Designing a minibinder against an Hpt domain

A phenylalanine, set in a helix just after a short proline-containing loop, marks the site studied here. It belongs to the target, an Hpt domain-containing protein from Eubacteriales. Every structure and binding effect described here is computed, and none has been measured.

Target sequence: MTLQECYEKLGGDYGAVSSRLPSEKFIQKYVLKFAEDKTMELLESSFEGGNFDEAFRAAHTIKGMCQNLSFARLEKSSSALTEALRGGRSPEAPELLQRVREDYELTADTIKEYKSGL

Starting binder, a minibinder of 65 residues: MLSKEETERMIEIVERIMKNSPKLSKPSLREAAEKALELARSGSPKADEAYYEFLFKLQNYKDDQ

Modelled complex:
């Protein structure tokens, strides 16, 4: 699959990222780094362990990476979770974490499929 | 290592952001932008990382009203 097809499958905005990052080679480098990043594991473990300050920072980091890479679908869910964790755990945070988990799995699995064809 | 074309485009983007974004009044964001420009103009192999870090800080900036 192409990088553009990867973006379509994961619900990203290839036009937006192409305007922000200077080349397809640049985009590819950081898309592949995203799939190896461990922040989602930190988000899961900190949330389950009740460390909501750490969970907030992890969610906020995921949101920031999605903004840089224009992963629009995961950006939306991670942004909502970030706000639900700001200053403590709100009642809707578990549901929002489940949405982030689903969007992250789609994103990471799509990137792994893209990488396997390189 | 960025190509010449990639470097020129990155500089154009950073300069446009610095001209148009009120967030660059924050010293830490302005310093990150200036570092990315310095590294890009000097041909440093670290320019892409500096640019990516600048964008990350820009996206995560909180504008306390």
């Amino acid at each position: 699959m192409t990088l553009q097809e990867c973006y379509e499958k994961l619900g990203g905005d290839y036009g937006a990222v192409s305007s922000r990052l200077p080349s397809e080679k640049f985009i590819q480098k950081y898309v592949l780094k995203f799939a190896e990043d461990k922040t989602m594991e930190l988000l899961e473990s900190s949330f389950e362990g009740g460390n909501f300050d750490e969970a907030f920072r992890a969610a906020h980091t995921i949101k920031g990476m999605c903004q840089n890479l224009s992963f629009a679908r995961l950006e939306k869910s991670s942004s909502a979770l970030t706000e639900a964790l700001r200053g403590g755990r709100s009642p809707e945070a578990p549901e929002l974490l489940q949405r982030v988990r689903e969007d992250y799995e789609l994103t990471a699995d799509t990137i792994k499929e893209y990488k396997s064809g390189l | 290592m960025l190509s010449k074309e990639e470097t020129e485009r990155m500089i154009e983007i950073v300069e446009r952001i610095m001209k148009n974004s009120p967030k660059l009044s924050k010293p830490s964001l302005r310093e990150a932008a200036e570092k990315a420009l310095e590294l890009a103009r000097s041909g440093s192999p670290k320019a892409d990382e500096a640019y990516y870090e600048f964008l990350f800080k820009l996206q995560n900036y909180k504008d306390d009203q």

That phenylalanine is target F26, and the loop is target L21, P22 and S23. The binder starts with its first helix along this loop and its third helix reaching from target F26 to H60, Q67 and N68. All mutations are in the binder, and each variant is made from, and compared with, the running best.

Problem: Do V14I, Y52M and Q59T together make the binder bind the target better?

Solution: Yes, predicted binding goes up, and this variant becomes the running best. In helix 3, Y52 lay against target Y30 and N68. M52 keeps those contacts and also reaches target L21 and F26, suggesting that a flexible, nonpolar chain suits this hydrophobic patch. T59 rests on target Q67 as Q59 did, and position 14 makes no lasting contact. Target F26 gains binder M10 as a neighbor and loses binder Y51. No single mutation can be credited.

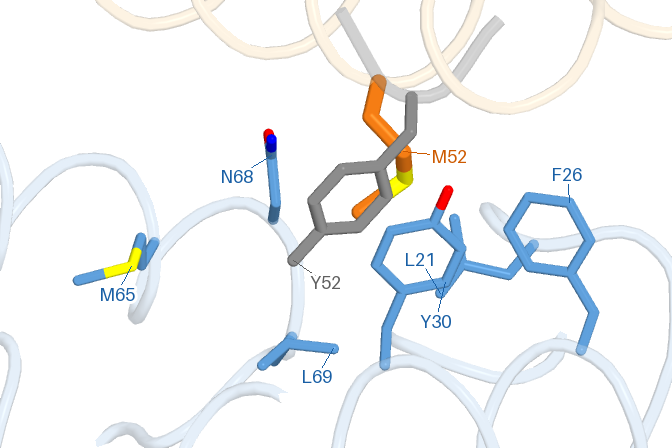
Y52M is shown near target L21, F26, Y30 and N68, with the old side chain gray, the new one orange and the target's residues blue. The close-ups each come from a single predicted structure, whose polar contacts are dashed; the text goes by what most predictions agree on, which may be fewer bonds.

Problem: Does I13L affect how the binder binds the target?

Solution: It seems to: predicted binding improves, and the mutation is kept. In helix 1, I13 only grazes target S19 and R20. L13 is also a light contact, but extends to target L21 and P22. Leucine branches farther from the backbone, which may help it reach the nonpolar loop in this design.

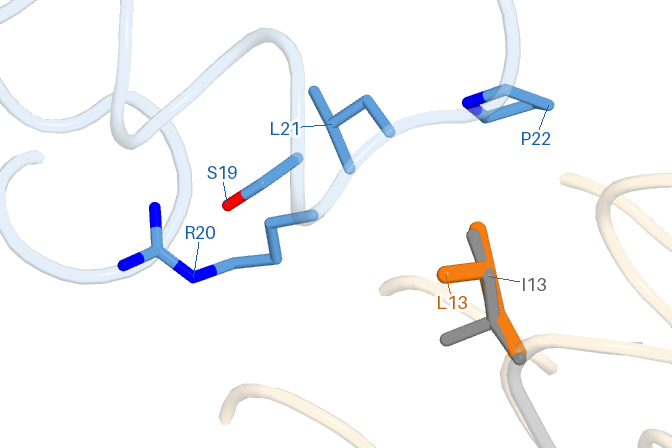
I13L is shown with target S19, R20, L21 and P22.

Problem: Could R9N weaken the interaction with the target?

Solution: Yes, it is predicted to weaken it, so R9 stays. This helix 1 arginine lies against target P22. Asparagine keeps that contact and even adds a hydrogen bond to the P22 backbone, so the contacts do not explain the loss. Arginine's length or charge may matter.

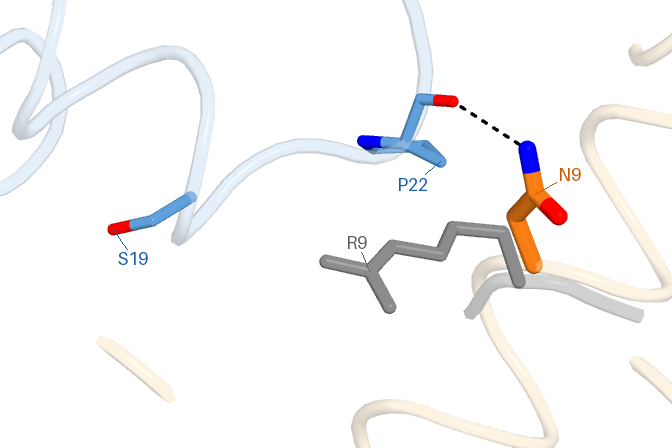
R9N is shown with target S19 and P22.

Problem: Is M10E likely to hurt the interaction with the target?

Solution: Yes, it hurts predicted binding and is dropped. M10, in helix 1, rests on target F26, whereas E10 only brushes F26 and P22. Binder L13 settles against target L21, but M52 loses its packing with target N68 and F56 with target H60. A charged carboxylate is probably a poor neighbor for the nonpolar rings of F26 and P22.

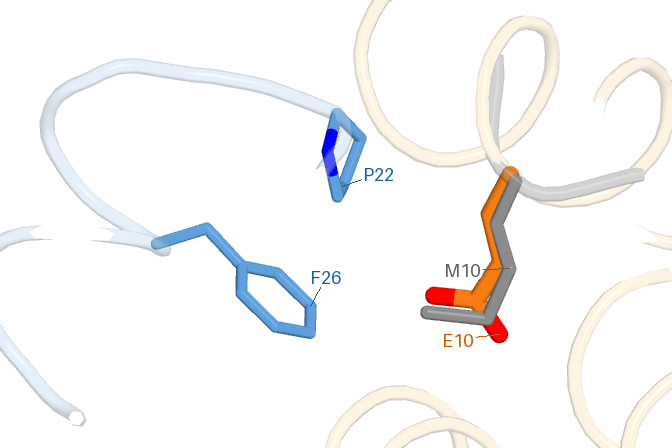
M10E is shown with target P22 and F26.

Problem: Do Y51F, M52G and F56Y make the binder bind better?

Solution: No, predicted binding is far worse, and the variant is discarded. All three positions are in helix 3. Y51 hydrogen-bonded to the backbone of target R20, M52 covered target F26, Y30 and N68, and F56 met target H60, T61 and G64. The variant has no reliably modelled placement, so its contacts are unknown. Losing the Y51 hydroxyl, losing the side chain at 52 and adding a hydroxyl at 56 could each contribute.

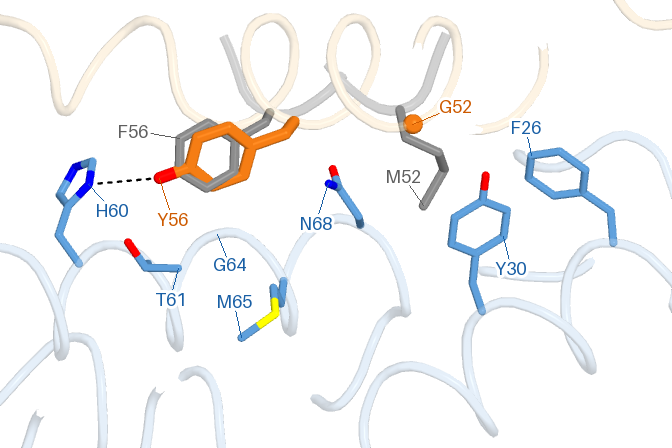
F56Y and M52G are shown with target F26, Y30, H60, T61, G64 and N68.

Problem: Do M10Y and M52N affect how the binder binds?

Solution: They seem to: predicted binding weakens greatly, and neither is kept. Both methionines lay against target F26, and without them the binder again cannot be placed with confidence. Tyrosine may be too bulky at 10, or asparagine too short and polar at 52, but this variant cannot separate the two.

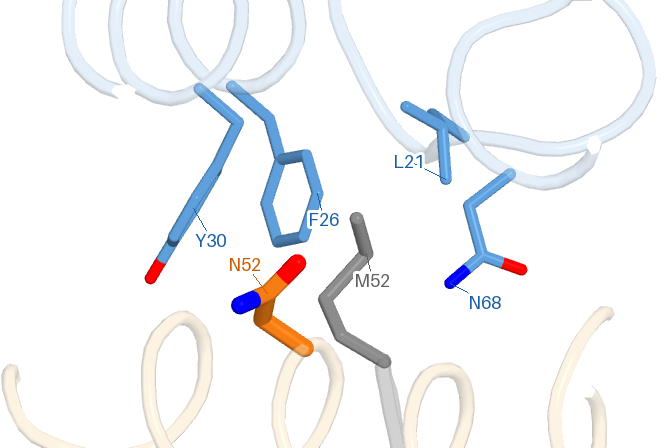
M52N is shown with target L21, F26, Y30 and N68.

Problem: Could M10L, F56S and D63N weaken the interaction?

Solution: Unlikely; they are predicted to strengthen it, and this variant becomes the running best. L10 lightly touches target P22 where M10 lay on F26. In helix 3, S56 gives up phenylalanine's contacts with target H60, T61 and G64 for a hydrogen bond to N68. D63 had a hydrogen bond to target H60 and a salt bridge to R86, while N63 lies against target K63 and hydrogen-bonds to Q67.

Binder T59 also gains a hydrogen bond to target N68 as M52 lets go of it, and binder L13 settles against target L21. Small, neutral polar groups plausibly suit the amides of Q67 and N68, though the gain belongs to the three mutations jointly.

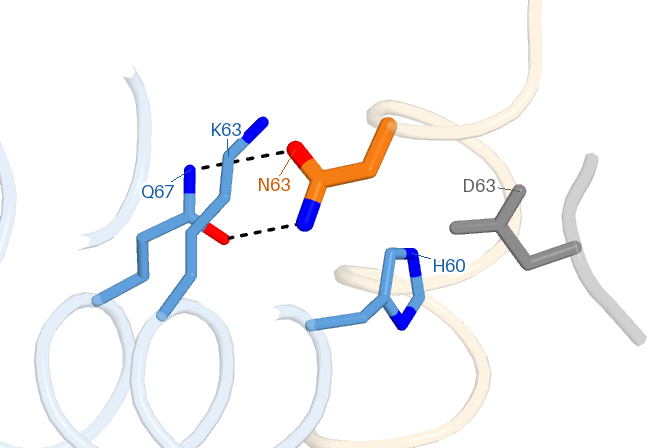
D63N is shown with target H60, K63 and Q67, the old binder laid onto the new pose.

Problem: Are L13I and K23A likely to hurt the interaction?

Solution: No, they are predicted to help, and both are carried forward. L13 lay against target L21 and P22, and the restored isoleucine adds R20. Binder R16 gains a hydrogen bond to the backbone of target S19, and binder L55 reaches target N68. Position 23, in a binder loop, has no lasting contact either way. Leucine was preferred earlier, so the better fit at 13 may depend on the surrounding mutations, or K23A may act indirectly.

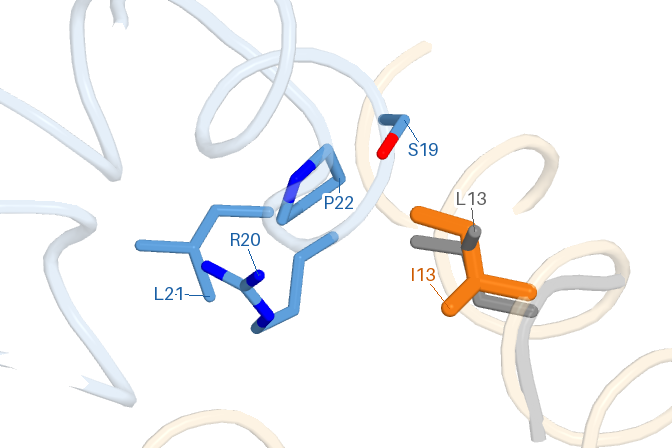
L13I is shown with target S19, R20, L21 and P22.

Problem: Do E5A, E31A and E53D make the binder bind better?

Solution: No, predicted binding stays about the same, and the running best stands. These positions, one in each helix, have no stable contact with the target before or after. Removing two negative charges away from the interface appears to matter little.

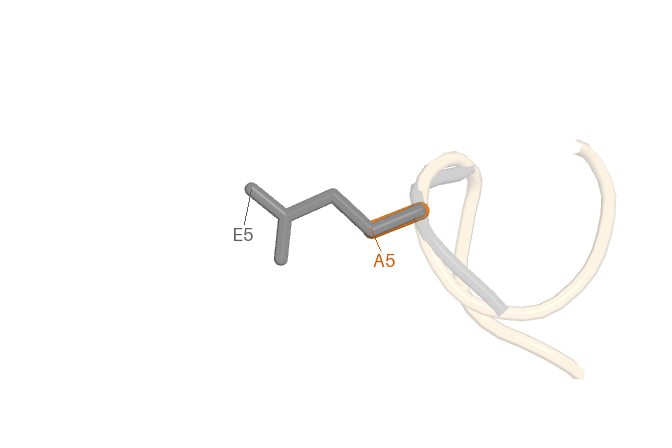
E5A is shown, with no target residue close enough to draw.

Problem: Do R41K and S44D affect how the binder binds?

Solution: They don't appear to in the prediction, and neither is kept. Position 41 in helix 2 and position 44 in the following loop stay clear of the target. Binder T59 picks up a contact with target G64, without evident benefit.

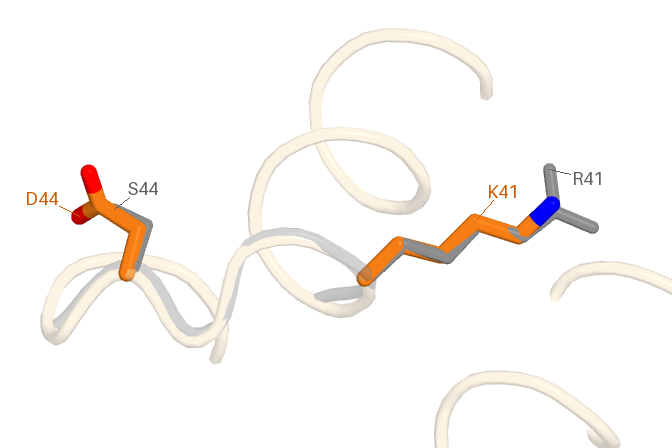
R41K and S44D are shown, with no target residue near enough to include.

Problem: Could E5A and E15R weaken the interaction?

Solution: Unlikely; predicted binding stays similar, and the running best is unchanged. Neither helix 1 position engages the target, which probably explains why even a charge reversal is tolerated.

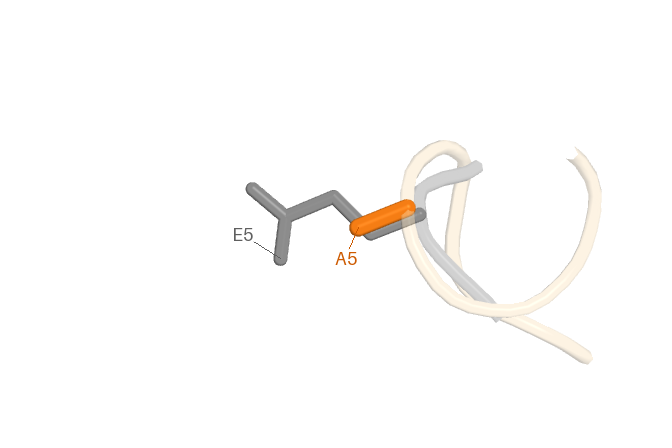
E5A is shown, with no target residue in drawing range.

Problem: Are R9L and D48I likely to hurt the interaction?

Solution: Yes, predicted binding falls sharply, and both are dropped. D48, in helix 3, lay against target F26, formed a salt bridge with K29 and hydrogen-bonded to Y30. I48 touches target P22 and F26 but can make neither polar bond. L9 only skims target P22, which R9 rested on.

Binder M1 and E6 find target K25, and E6 also meets F26, yet binder I13 loses target R20 and L21, and binder M52 loses F26. The lost polar bonds are a plausible cause, but R9L may share responsibility.

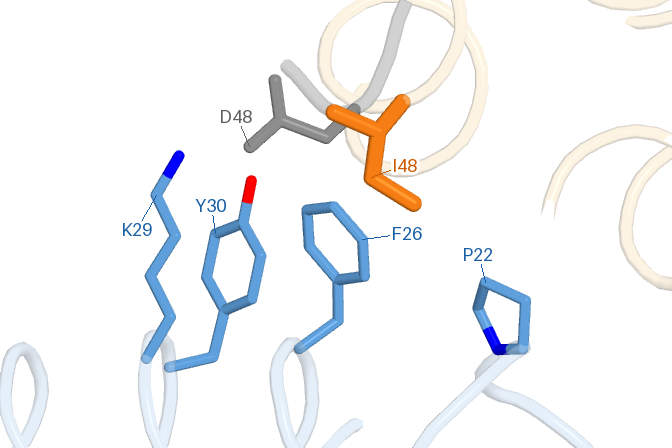
D48I is shown with target P22, F26, K29 and Y30.

Problem: Do E6D, R16K and Y51N make the binder bind better?

Solution: No, predicted binding is much worse, and none is kept. In helix 1, D6 retains the hydrogen bond to target S23 but not the packing, and K16 loses arginine's bond to the S19 backbone. Y51 bonded to the target R20 backbone and lay against L21, while N51 only grazes L21 and F26. Binder D48 also loses its bond to target Y30, and binder L55 leaves N68. Each replacement is shorter, so inadequate reach may be the shared fault.

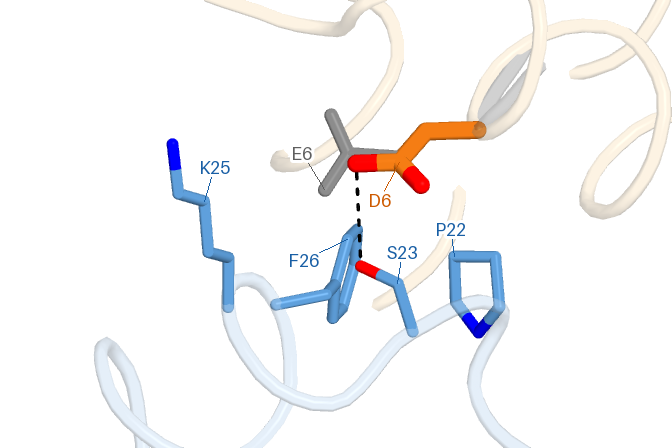
E6D is shown with target P22, S23, K25 and F26.

Problem: Do S44D and K46H affect how the binder binds?

Solution: Apparently not: predicted binding is about level, and the running best stays. Position 44 is in a loop and 46 is early in helix 3, and neither holds a contact with the target in either form.

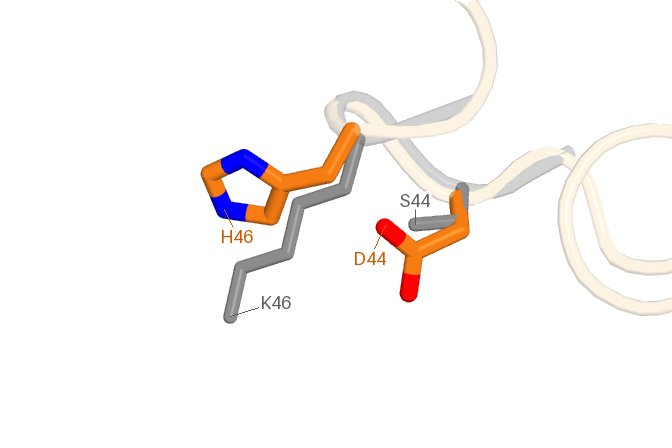
S44D and K46H are shown, with no target residue close enough to draw.

Problem: Could R9Y weaken the interaction?

Solution: Yes, it is predicted to weaken it greatly, so R9 stays. Tyrosine keeps arginine's contact with target P22, adds L21 and hydrogen-bonds to the S19 backbone, and binder E6 also reaches P22. However, binder I13 loses its hold on target R20, L21 and P22. The ring may crowd I13 off the loop. Like asparagine and leucine, tyrosine also lacks arginine's positive charge, which could be a common factor.

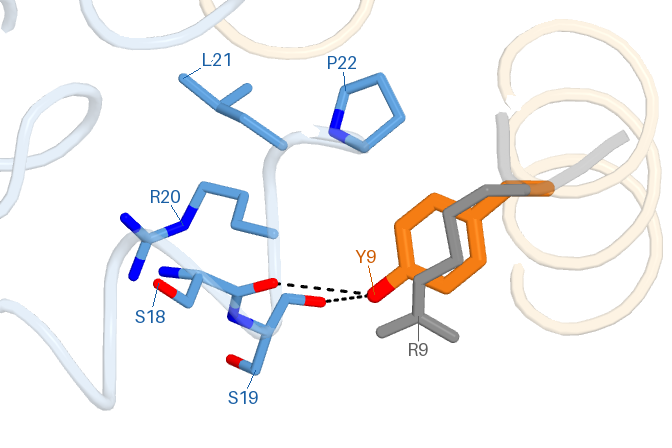
R9Y is shown with target S18, S19, R20, L21 and P22.

Problem: Are S25A, K26M and R41K likely to hurt the interaction?

Solution: No, the predicted interaction stays about the same, and they are not adopted. Binder positions 25 and 26 are in a loop and 41 is in helix 2. None holds on to the target, so the added nonpolar surface has no apparent partner there.

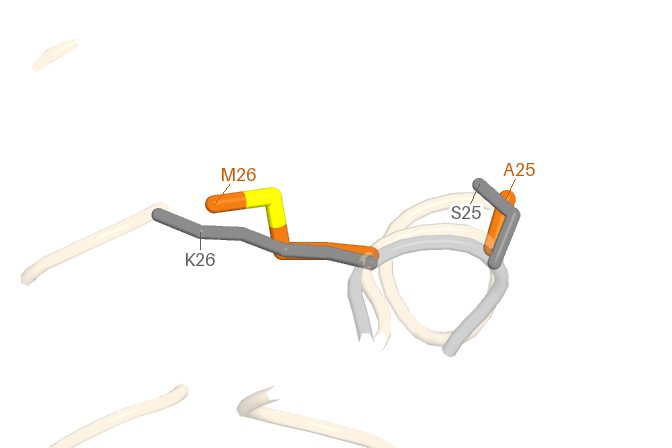
S25A and K26M are shown, with no target residue nearby to draw.

Problem: Do E49G, L55W and S56A make the binder bind better?

Solution: No, predicted binding is far worse, and this helix 3 variant is discarded. W55 keeps leucine's contacts with target R20 and N68 and adds a hydrogen bond to N68, while A56 loses serine's bond to that residue. Position 49 only brushes target Y30 either way. The contacts alone hardly explain so large a drop. The missing hydroxyl, tryptophan's bulk and glycine's tendency to loosen a helix are all candidates.

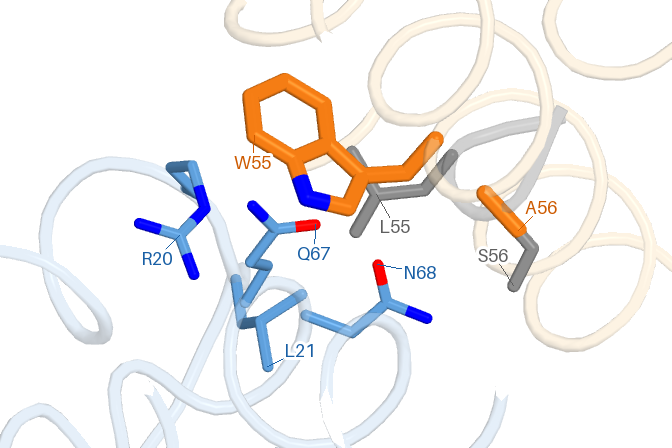
L55W and S56A are shown with target R20, L21, Q67 and N68.

Problem: Does I13V affect how the binder binds?

Solution: It seems to: predicted binding weakens, and I13 stays. Isoleucine lies against target R20, L21 and P22, while valine only grazes S19 and R20. One carbon shorter, it probably cannot span the loop as isoleucine and leucine can.

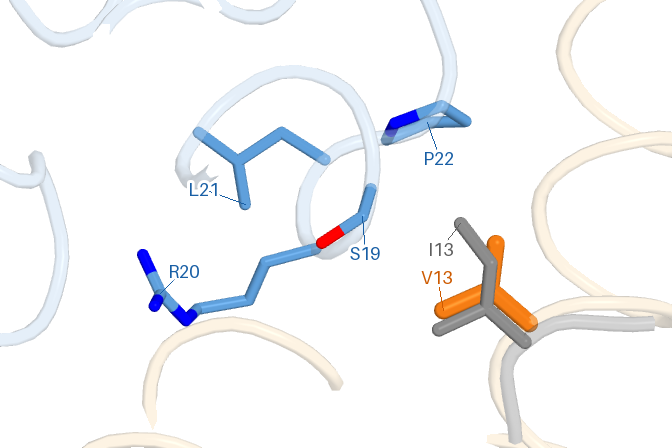
I13V is shown with target S19, R20, L21 and P22.

Problem: Could E53D alone weaken the interaction?

Solution: Unlikely; predicted binding stays similar, and the running best is unchanged. This helix 3 position keeps its charge and makes no lasting target contact at either length.

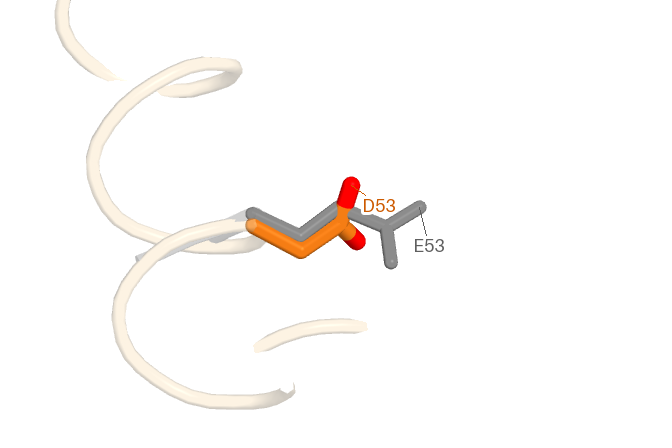
E53D is shown, with no target residue within drawing range.

The best design overall is the one reached with L13I and K23A. It differs from the start by M10L, V14I, K23A, Y52M, F56S, Q59T and D63N, and is predicted to bind far better, with a confidently modelled interface.

Final sequence: MLSKEETERLIEIIERIMKNSPALSKPSLREAAEKALELARSGSPKADEAYMEFLSKLTNYKNDQ

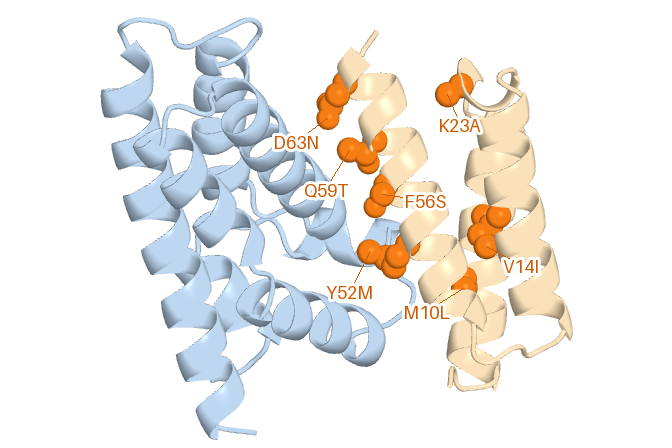
The whole final complex is shown with the target pale blue, the binder pale orange and the side chains that differ from the start as orange spheres.

Along the target loop, the predictions favor arginine at binder position 9, a nonpolar residue such as leucine at 10, and isoleucine or leucine at 13, depending on context. Binder E6, R16 and Y51 have the reach to hydrogen-bond to target S23 and the backbones of S19 and R20. Around target F26 and Y30, the favored arrangement is nonpolar M52, with L2 also touching F26 and acidic D48 bonding to K29 and Y30. At target Q67 and N68, it is L55 beside the small, neutral polar S56, T59 and N63. Many of these preferences rest on grouped mutations and are less certain than those at 9 and 13.

The predictions argue against replacing R9, putting glutamate at 10 or shortening 13 to valine. They also disfavor combinations that remove the polar groups of D48, Y51 or S56, shrink M52 or put tryptophan at 55. An added hydrogen bond does not guarantee better predicted binding, and variants confined to positions away from the target leave it about the same.